# Designing a minibinder for a Planctomycetia prenyltransferase, one mutation at a time

The target is a prenyltransferase from Planctomycetia, and the sequence shown may be one domain of it.

Target sequence: MHRERTDRRLFLSSLAGLGLSSTSVAPFVLYGQQFSPGLYSAKHQQAVGKGVHWLASRVQQDGSFGQSAYQQNLAVISLAGLAFLACGHLPGRGPYGKNVNRLVDFVLQHAQQNGLIGAPETGVRGVMYGHGFATLFLAQIYGATRQREVRPALVNAINLIVSTQNQEGGWRYEPAKKDADISVTVCQTMALRAARNAGFFVPGQTITRAKDYVLSLQNDDGGFRYVSAVGESAYPRTGAAVVALASLGVKQELTYASAARYLMQQIPADSEYAGNPHYFYGQYYAAHALWQMGGENWKKWYARIGGLLLRKQTSAGAWEDESICNEYATAMACLILSMPKNFLPLLRK

Starting binder, a minibinder of 85 residues: SEELREEVKEALREFIREQEKHPEKLKKNRREFRKKMDEINERAKDDPELRKYIIKLVLAVLELGDMNLEQQKEQLEKIKEMLKE

This is the structural model for those sequences.
Amino acid sequence: MHRERTDRRLFLSSLAGLGLSSTSVAPFVLYGQQFSPGLYSAKHQQAVGKGVHWLASRVQQDGSFGQSAYQQNLAVISLAGLAFLACGHLPGRGPYGKNVNRLVDFVLQHAQQNGLIGAPETGVRGVMYGHGFATLFLAQIYGATRQREVRPALVNAINLIVSTQNQEGGWRYEPAKKDADISVTVCQTMALRAARNAGFFVPGQTITRAKDYVLSLQNDDGGFRYVSAVGESAYPRTGAAVVALASLGVKQELTYASAARYLMQQIPADSEYAGNPHYFYGQYYAAHALWQMGGENWKKWYARIGGLLLRKQTSAGAWEDESICNEYATAMACLILSMPKNFLPLLRK
Amino acid sequence: SEELREEVKEALREFIREQEKHPEKLKKNRREFRKKMDEINERAKDDPELRKYIIKLVLAVLELGDMNLEQQKEQLEKIKEMLKE
């Protein structure tokens, strides 16, 4: 069982899904979602508020966040930062501004001159997961912080992503031009999109090669496999692939339509919340994918999965994940539940 | 255009013929149909009604993979009706 951890919210355009009826034949348009009345209620706002409060209590003085092997994990720390942003909390401002600053400082502390954001102790399966998430987090806060170190860290991090793309157009968990997989690749493509939206240069050839790589992963059932050579489709891989394609500006309607069908057919049963080590990873990318594609699929998915998350919140305000940590699960749940609020500042482009 | 729409319908007729003749080759038949639809859809950039039709057909063909043989026969009849659209 491979651990796959990434997140990303993407904003490609603001046009809402069109049809009000289930007879619409265009289930996918690459536009941002409009807020849909009734999907995000006072219960959701209360749950997110409790979740954010709990996350803040878990951010340490030095910016570490998480449990055991994940306490210094840059992917988990960056997810916490993204969760604060998605819930409307910026660095240095408001009741959680200090918490966000500590997360930013932790990420910057691990930015190396060679462009890598990371160290051996900050990644469980290699440093490129953390690199991608940290680059994404820094890109999302770039216009909202006065820290001078953010810009050069981003420039160097982007250059590392570009220089480590392999011959297939994808990325692997180490900063080397070797094999590639979708779980690492989505991290890098989300980061590159956020960086480009923030005004940083990303070579067009890098984007084109990444598009070709991710498109090559689609199977004939509409789902996506893990690597280019062989493999079965899976729900988490398909969610990640759609997010990667959206990050890259892919416009191929049939690719998105068939992937959406696959995702809706493969939604994990509610009982998998407490036993599937990839539950939050899969639901996070499915949320982003379906949010980008919009329409009735997003509405149905959010009603079902958002409802489950509301029921599963602990009295302390957390969500649980035994495979990684509750801090990870709570950050992911806040990101998922807050998606209709569309607060991440780079999503407007 | 009318020419592209006829190309779509001809590809669908070919899919129906191959699927009825070789129901065991569903994966191959779907892949070949999808390849033609991707090619036509790329050329139909300025024809939103045709693009909607293509999406509808691709999804209807995809659904065959979730069906037993009796259900597939019923779905194929629905797909044949879509030729009239």

Every structure and every outcome below is computed, a forecast of interface quality with no laboratory measurement behind it.

## 1. R34→W + M37→V + L59→K

What happens when two helix 2 residues and one helix 3 residue of the binder change together, R34→W + M37→V + L59→K? The trio is predicted to bind worse than the starting design, which stays as the template. Neither version has a binding pose the model trusts, so there are no reliable contacts to compare. The contacts can't explain this drop, and nothing separates the three mutations.

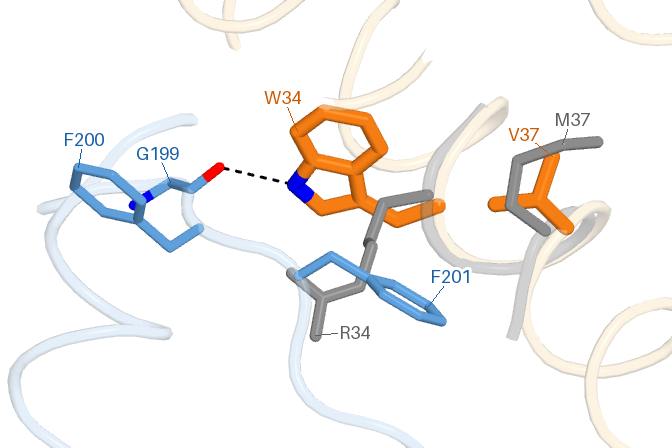
R34→W and M37→V with the old binder laid onto the new pose, old side chains in gray, new ones in orange and target residues G199, F200 and F201 in blue. Each close-up shows one of several predicted models, with close polar atoms joined by dashes; the discussion ignores those that don't recur across predictions.

## 2. E74→A

Does the acidic side chain of E74, on the binder's helix 4, matter? E74→A scores about level with the template by the model, so it is not carried forward. Once shortened to alanine, position 74 has no lasting contact with the target. That fits a residue outside the interface, though the template still lacks a trustworthy pose to compare with.

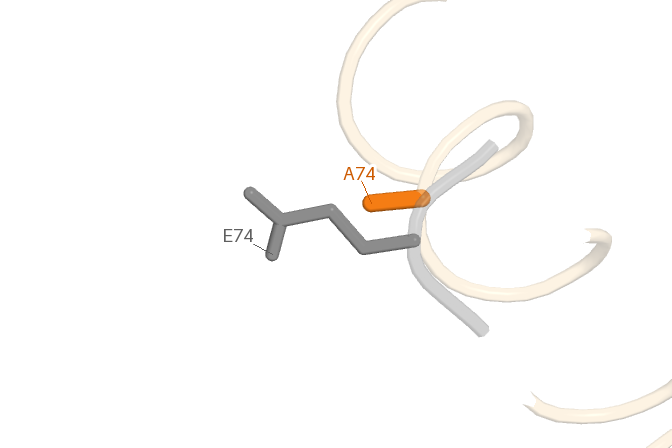
E74→A on the binder, with no target residue close enough to be drawn.

## 3. E63→A

E63 is another acidic residue, this time on helix 3. What does E63→A do? It is predicted to bind better, and it becomes the new template. The design now has a pose the model trusts, but A63 itself only grazes the target's R261. So slight a contact doesn't account for the gain, and the reason stays open.

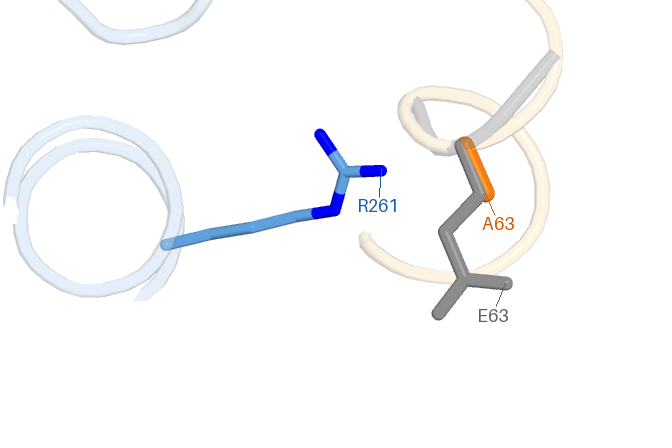
E63→A beside target residue R261.

## 4. K27→R + L62→W + D66→S

Can the binder take a swap of one basic residue for another on helix 2 along with two changes on helix 3, K27→R + L62→W + D66→S? The calculation strongly disfavors the combination, and the template stays. In the template, K27 lies against the target's D220, and L62 nestles among D221, S258 and R261. D66 forms a salt bridge with R261 and a hydrogen bond to Q265. None of this survives in a confident pose. Serine has no charge to offer R261, which may be part of the problem, but the three mutations can't be told apart here.

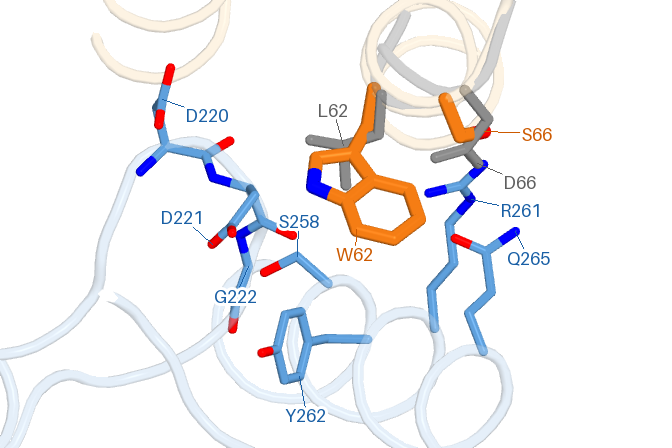
L62→W and D66→S laid onto the earlier pose, near target residues D220, D221, G222, S258, R261, Y262 and Q265.

## 5. K27→R + D38→I + R51→F

What if K27→R comes instead with two charged residues made hydrophobic, D38→I on helix 2 and R51→F on helix 3? By the model this binder is far less likely to bind, and the template is kept. Before the change, R51 forms a salt bridge with the target's E253, while D38 makes only a slight contact with L254. Phenylalanine can't replace the positive charge facing E253, a plausible contributor to the loss. The trial doesn't isolate it, and no confident pose remains.

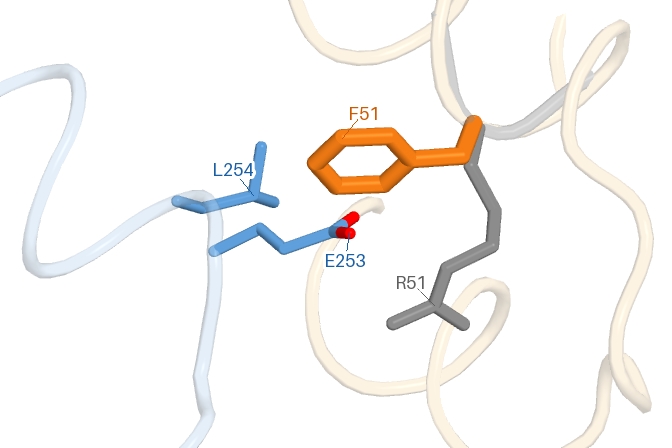
R51→F laid onto the earlier pose, near target residues E253 and L254.

## 6. L62→I

Leucine and isoleucine are the same size but differ in shape. Does that matter at position 62? L62→I scores above the template in the prediction and replaces it. I62 touches the same three target residues as before: D221 in a loop, and S258 and R261 on a helix. Elsewhere, the binder's R30 now reaches D220, while L59 lets go of A257. A slightly better fit of the branched side chain is possible, but the contacts at position 62 itself don't show why the score improves.

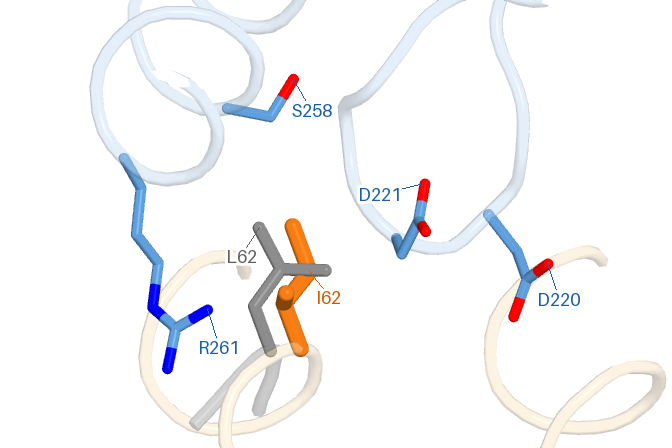
L62→I among target residues D220, D221, S258 and R261.

## 7. D38→N

Would D38, on helix 2, do better without its charge? For D38→N, predicted affinity is essentially unchanged, so the template remains. N38 rests more firmly against the target's L254 than D38 did. Meanwhile the binder's R34 leaves L254, settles against Q218 and hydrogen-bonds to the backbone of N219. One contact with L254 is gained as another is lost, which may be why the result is so even.

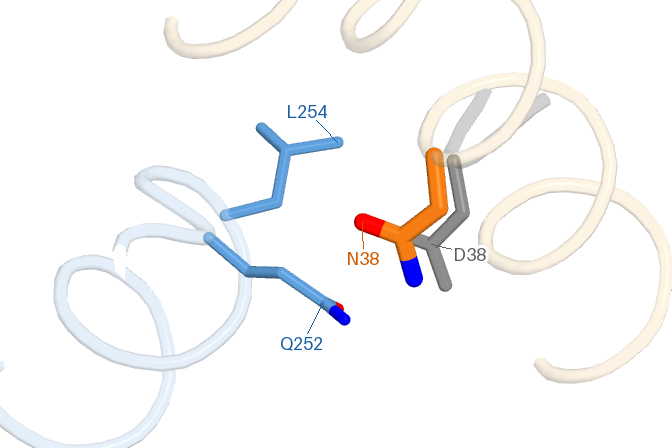
D38→N near target residues Q252 and L254.

## 8. R30→I

R30, on helix 2, presses against the target's D220 and forms a salt bridge with it. What does R30→I cost? Predicted affinity falls sharply, and the template stays. Isoleucine is uncharged and can't pair with the acidic D220, the likeliest reason for the drop. With this single mutation the model no longer finds a confident pose.

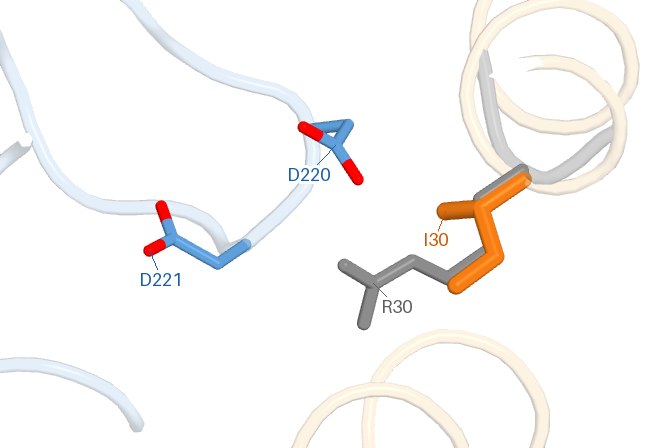
R30→I laid onto the earlier pose, near target residues D220 and D221.

## 9. L59→V

How much does one carbon's worth of side chain matter at position 59, on helix 3? L59→V scores far below the template in the prediction and is dropped. L59 lies against the target's R261, and the valine version has no confident pose. Valine is hydrophobic too, so the loss probably comes from its smaller size rather than its polarity.

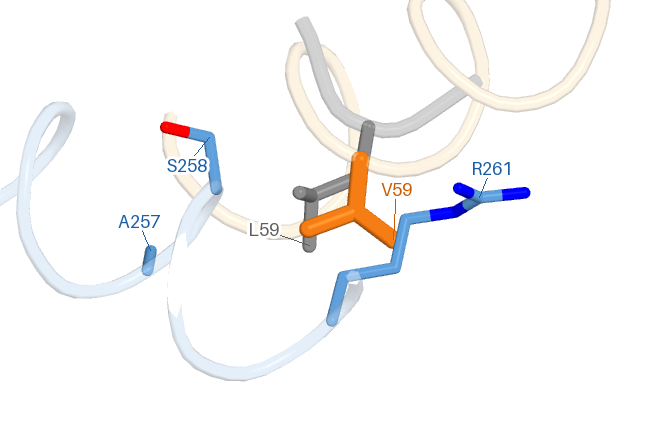
L59→V near target residues A257, S258 and R261.

## 10. R31→E + R34→P + L59→Y

Could three larger changes in chemistry find another solution, with R31→E + R34→P on helix 2 and L59→Y on helix 3? This set is predicted to bind much worse, and the template holds. R34 had the most to lose: it hydrogen-bonds to the target's Q218, T255 and S258 and leans on L254. R31 only brushes D220, and L59 sits against R261. Proline can't make R34's side-chain hydrogen bonds and tends to disrupt helices, so it may do much of the harm, but the trio hides each mutation's share.

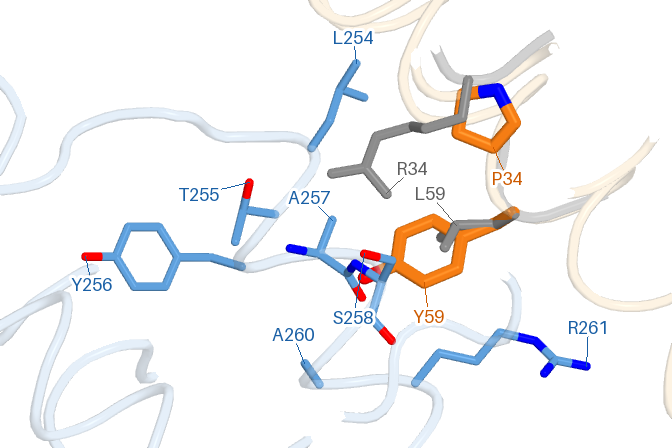
R34→P and L59→Y laid onto the earlier pose, near target residues L254, T255, Y256, A257, S258, A260 and R261.

## 11. E39→S + N41→S + I54→M

What about gentler changes, E39→S + N41→S on helix 2 with I54→M on helix 3? The calculation favors this trio, which becomes the template. Position 39 has no lasting target contact before or after, while positions 41 and 54 both keep theirs with L254. The whole pose shifts, bringing the binder's R51 against E253 and I55 against A257. Those added contacts fit the better score, but they can't be credited to any one mutation.

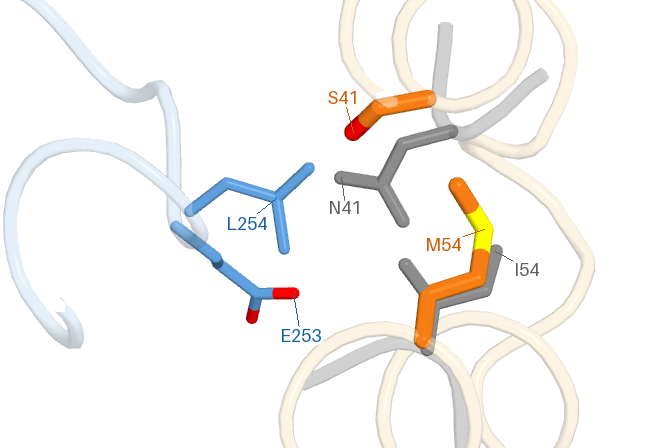
N41→S and I54→M near target residues E253 and L254.

## 12. K27→R

K27→R has so far appeared only in company. What does it do alone? It scores about the same as the template by the model, so lysine stays. R27 still lies against the target's D220 and adds a salt bridge with it, while D66 gains a hydrogen bond to Q265. These extra contacts bring no predicted benefit, and the model doesn't show why. Both side chains are positively charged, which suits an acidic neighbor. The result also suggests that K27→R was not the main fault in steps 4 and 5.

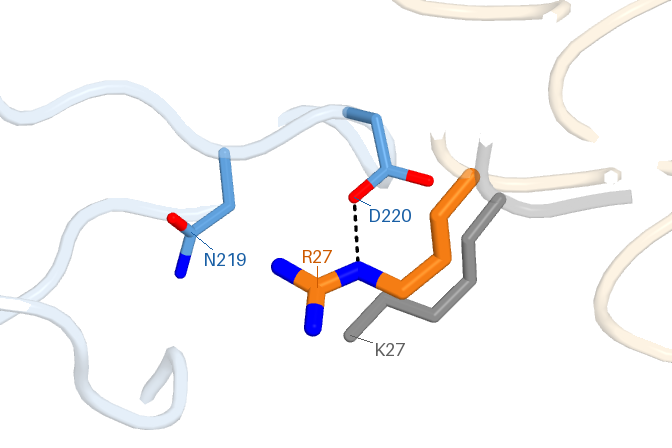
K27→R near target residues N219 and D220.

## 13. R34→D

R34 makes several contacts at once. Can a short acidic residue stand in, as in R34→D? The mutant is far less likely to bind, by the model, and the template stays. Arginine's hydrogen bonds to the target's Q218, T255 and S258 go, along with its contact with L254, and no confident pose is left. Aspartate is shorter and carries the opposite charge, so either difference could be to blame.

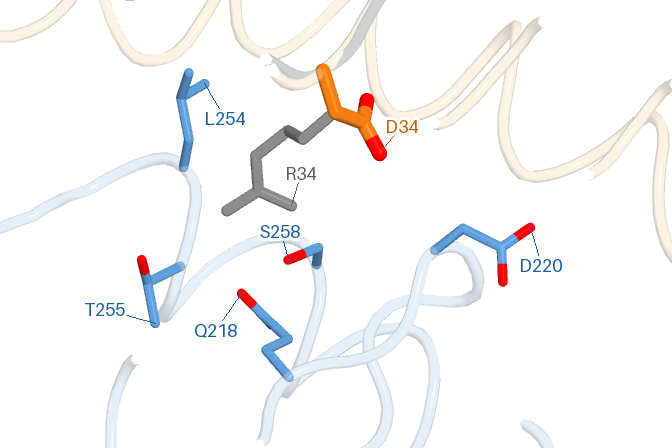
R34→D laid onto the earlier pose, near target residues Q218, D220, L254, T255 and S258.

## 14. L59→W

Valine made position 59 smaller. What if L59→W makes it much larger? This too is strongly disfavored by the calculation, and leucine remains. The contact with the target's R261 is no longer part of any confident pose. Tryptophan is hydrophobic but bulky, so with the valine result in mind, the space here seems to suit a side chain of leucine's size.

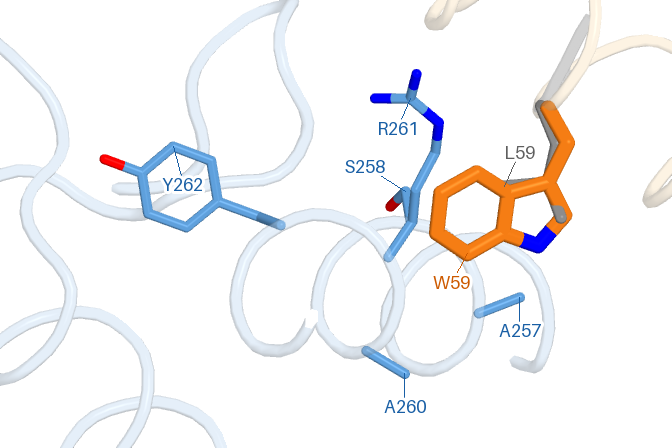
L59→W laid onto the earlier pose, near target residues A257, S258, A260, R261 and Y262.

## 15. K27→S + R34→E + L59→E

How does the design respond when two basic residues and a hydrophobic one change together, K27→S + R34→E + L59→E? Predicted affinity drops steeply, and the template is unchanged. Serine removes the positive charge beside the target's D220, and glutamate reverses the charge at position 34. At position 59, a charged group replaces a greasy one. Each is a plausible source of harm, but their effects can't be separated, and no confident pose is left to inspect.

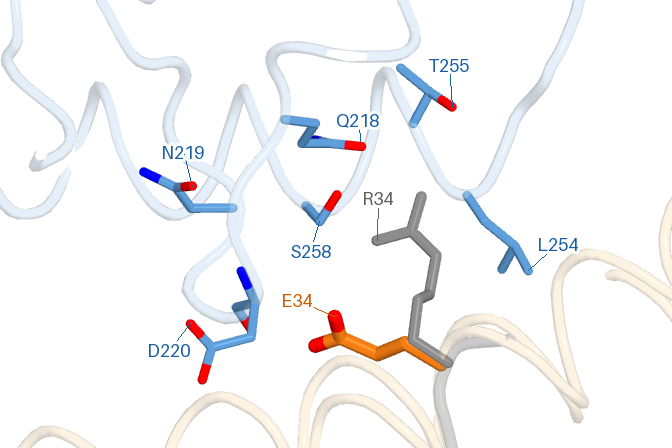
R34→E laid onto the earlier pose, near target residues Q218, N219, D220, L254, T255 and S258.

## 16. V8→A + K45→E + I55→V

What do V8→A on helix 1, K45→E in a loop and I55→V on helix 3 do together? The combination is predicted to bind better than the template and takes its place. Positions 8 and 45 have no lasting target contact in either version. V55 keeps hold of A257 and also meets L254, while L59 gains S258 and D66 gains a hydrogen bond to Q265. The fuller set of contacts fits the gain, but the credit can't be divided among the three.

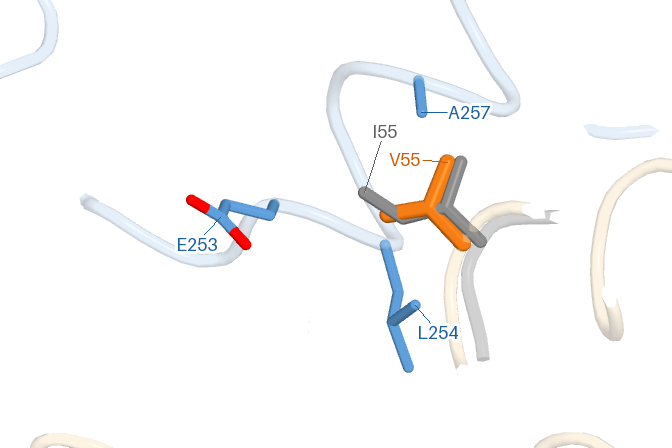
I55→V near target residues E253, L254 and A257.

## 17. R34→H

Histidine can also form hydrogen bonds. Is R34→H an acceptable substitute? It scores far below the template in the prediction, so arginine stays. R34 hydrogen-bonds to the target's Q218, T255 and S258 and to the backbone of L254, and it also lies against L254's side. The histidine version has no confident pose. Histidine is shorter and usually carries little positive charge, so it probably can't cover the same set of partners.

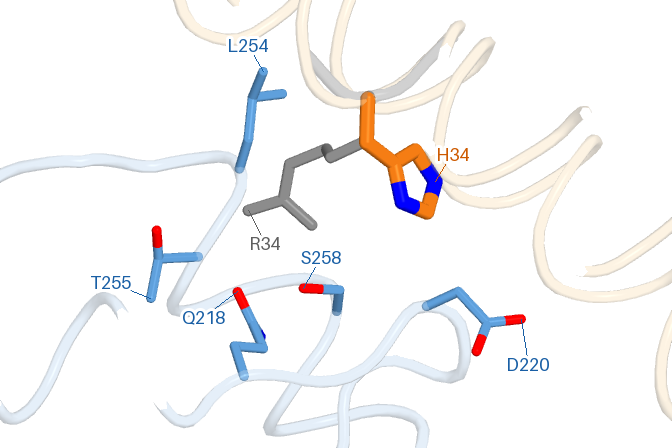
R34→H laid onto the earlier pose, near target residues Q218, D220, L254, T255 and S258.

## The final design

The best design is the template from step 16, predicted to bind far better than the starting sequence. It carries E63→A, L62→I, E39→S, N41→S, I54→M, V8→A, K45→E and I55→V.

Final binder: SEELREEAKEALREFIREQEKHPEKLKKNRREFRKKMDSISERAEDDPELRKYMVKLVLAVIALGDMNLEQQKEQLEKIKEMLKE

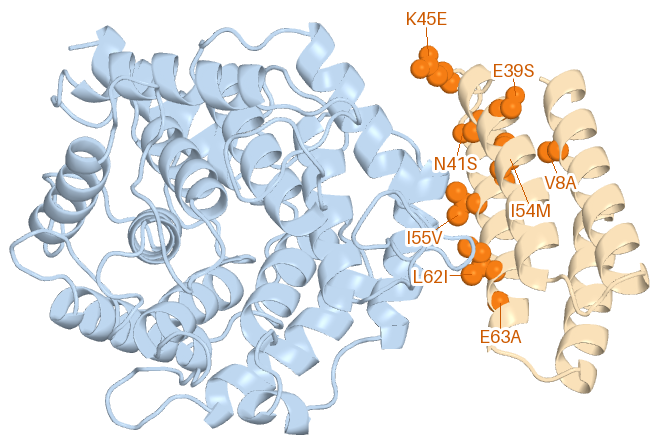
The whole final complex, with the target in pale blue, the binder in pale orange and the side chains that differ from the start as orange spheres.

## What this target wants from a binder

The predictions favor a binder that lays helices 2 and 3 across a target helix (E253 to Q265) and a nearby acidic loop (Q218 to G222).

On helix 2, positive charge matters. R30 pairs with the target's D220, and losing it alone is very costly in the model. Position 27, near the same aspartate, accepts lysine or arginine equally well. R34 is the most connected residue, and neither aspartate nor histidine can replace it.

On helix 3, position 59 wants leucine: valine and tryptophan each fail alone in the prediction, and the charged or tyrosine versions fare badly in combinations. Position 62 favors isoleucine over leucine. M54, V55 and V58, with S41 from helix 2, gather around L254, and V55 also touches A257. Modest side chains work there, though no trial tests them singly.

Two more charge pairs look worth keeping: R51 with E253, and D66 with R261. The evidence is weaker, since both were changed only alongside other mutations.

What the predictions warn against is removing or reversing the positive charges that face the acidic loop, and changing the size of the side chain at position 59. Not every gain has a visible cause, either: E63→A helps in the model while barely meeting the target.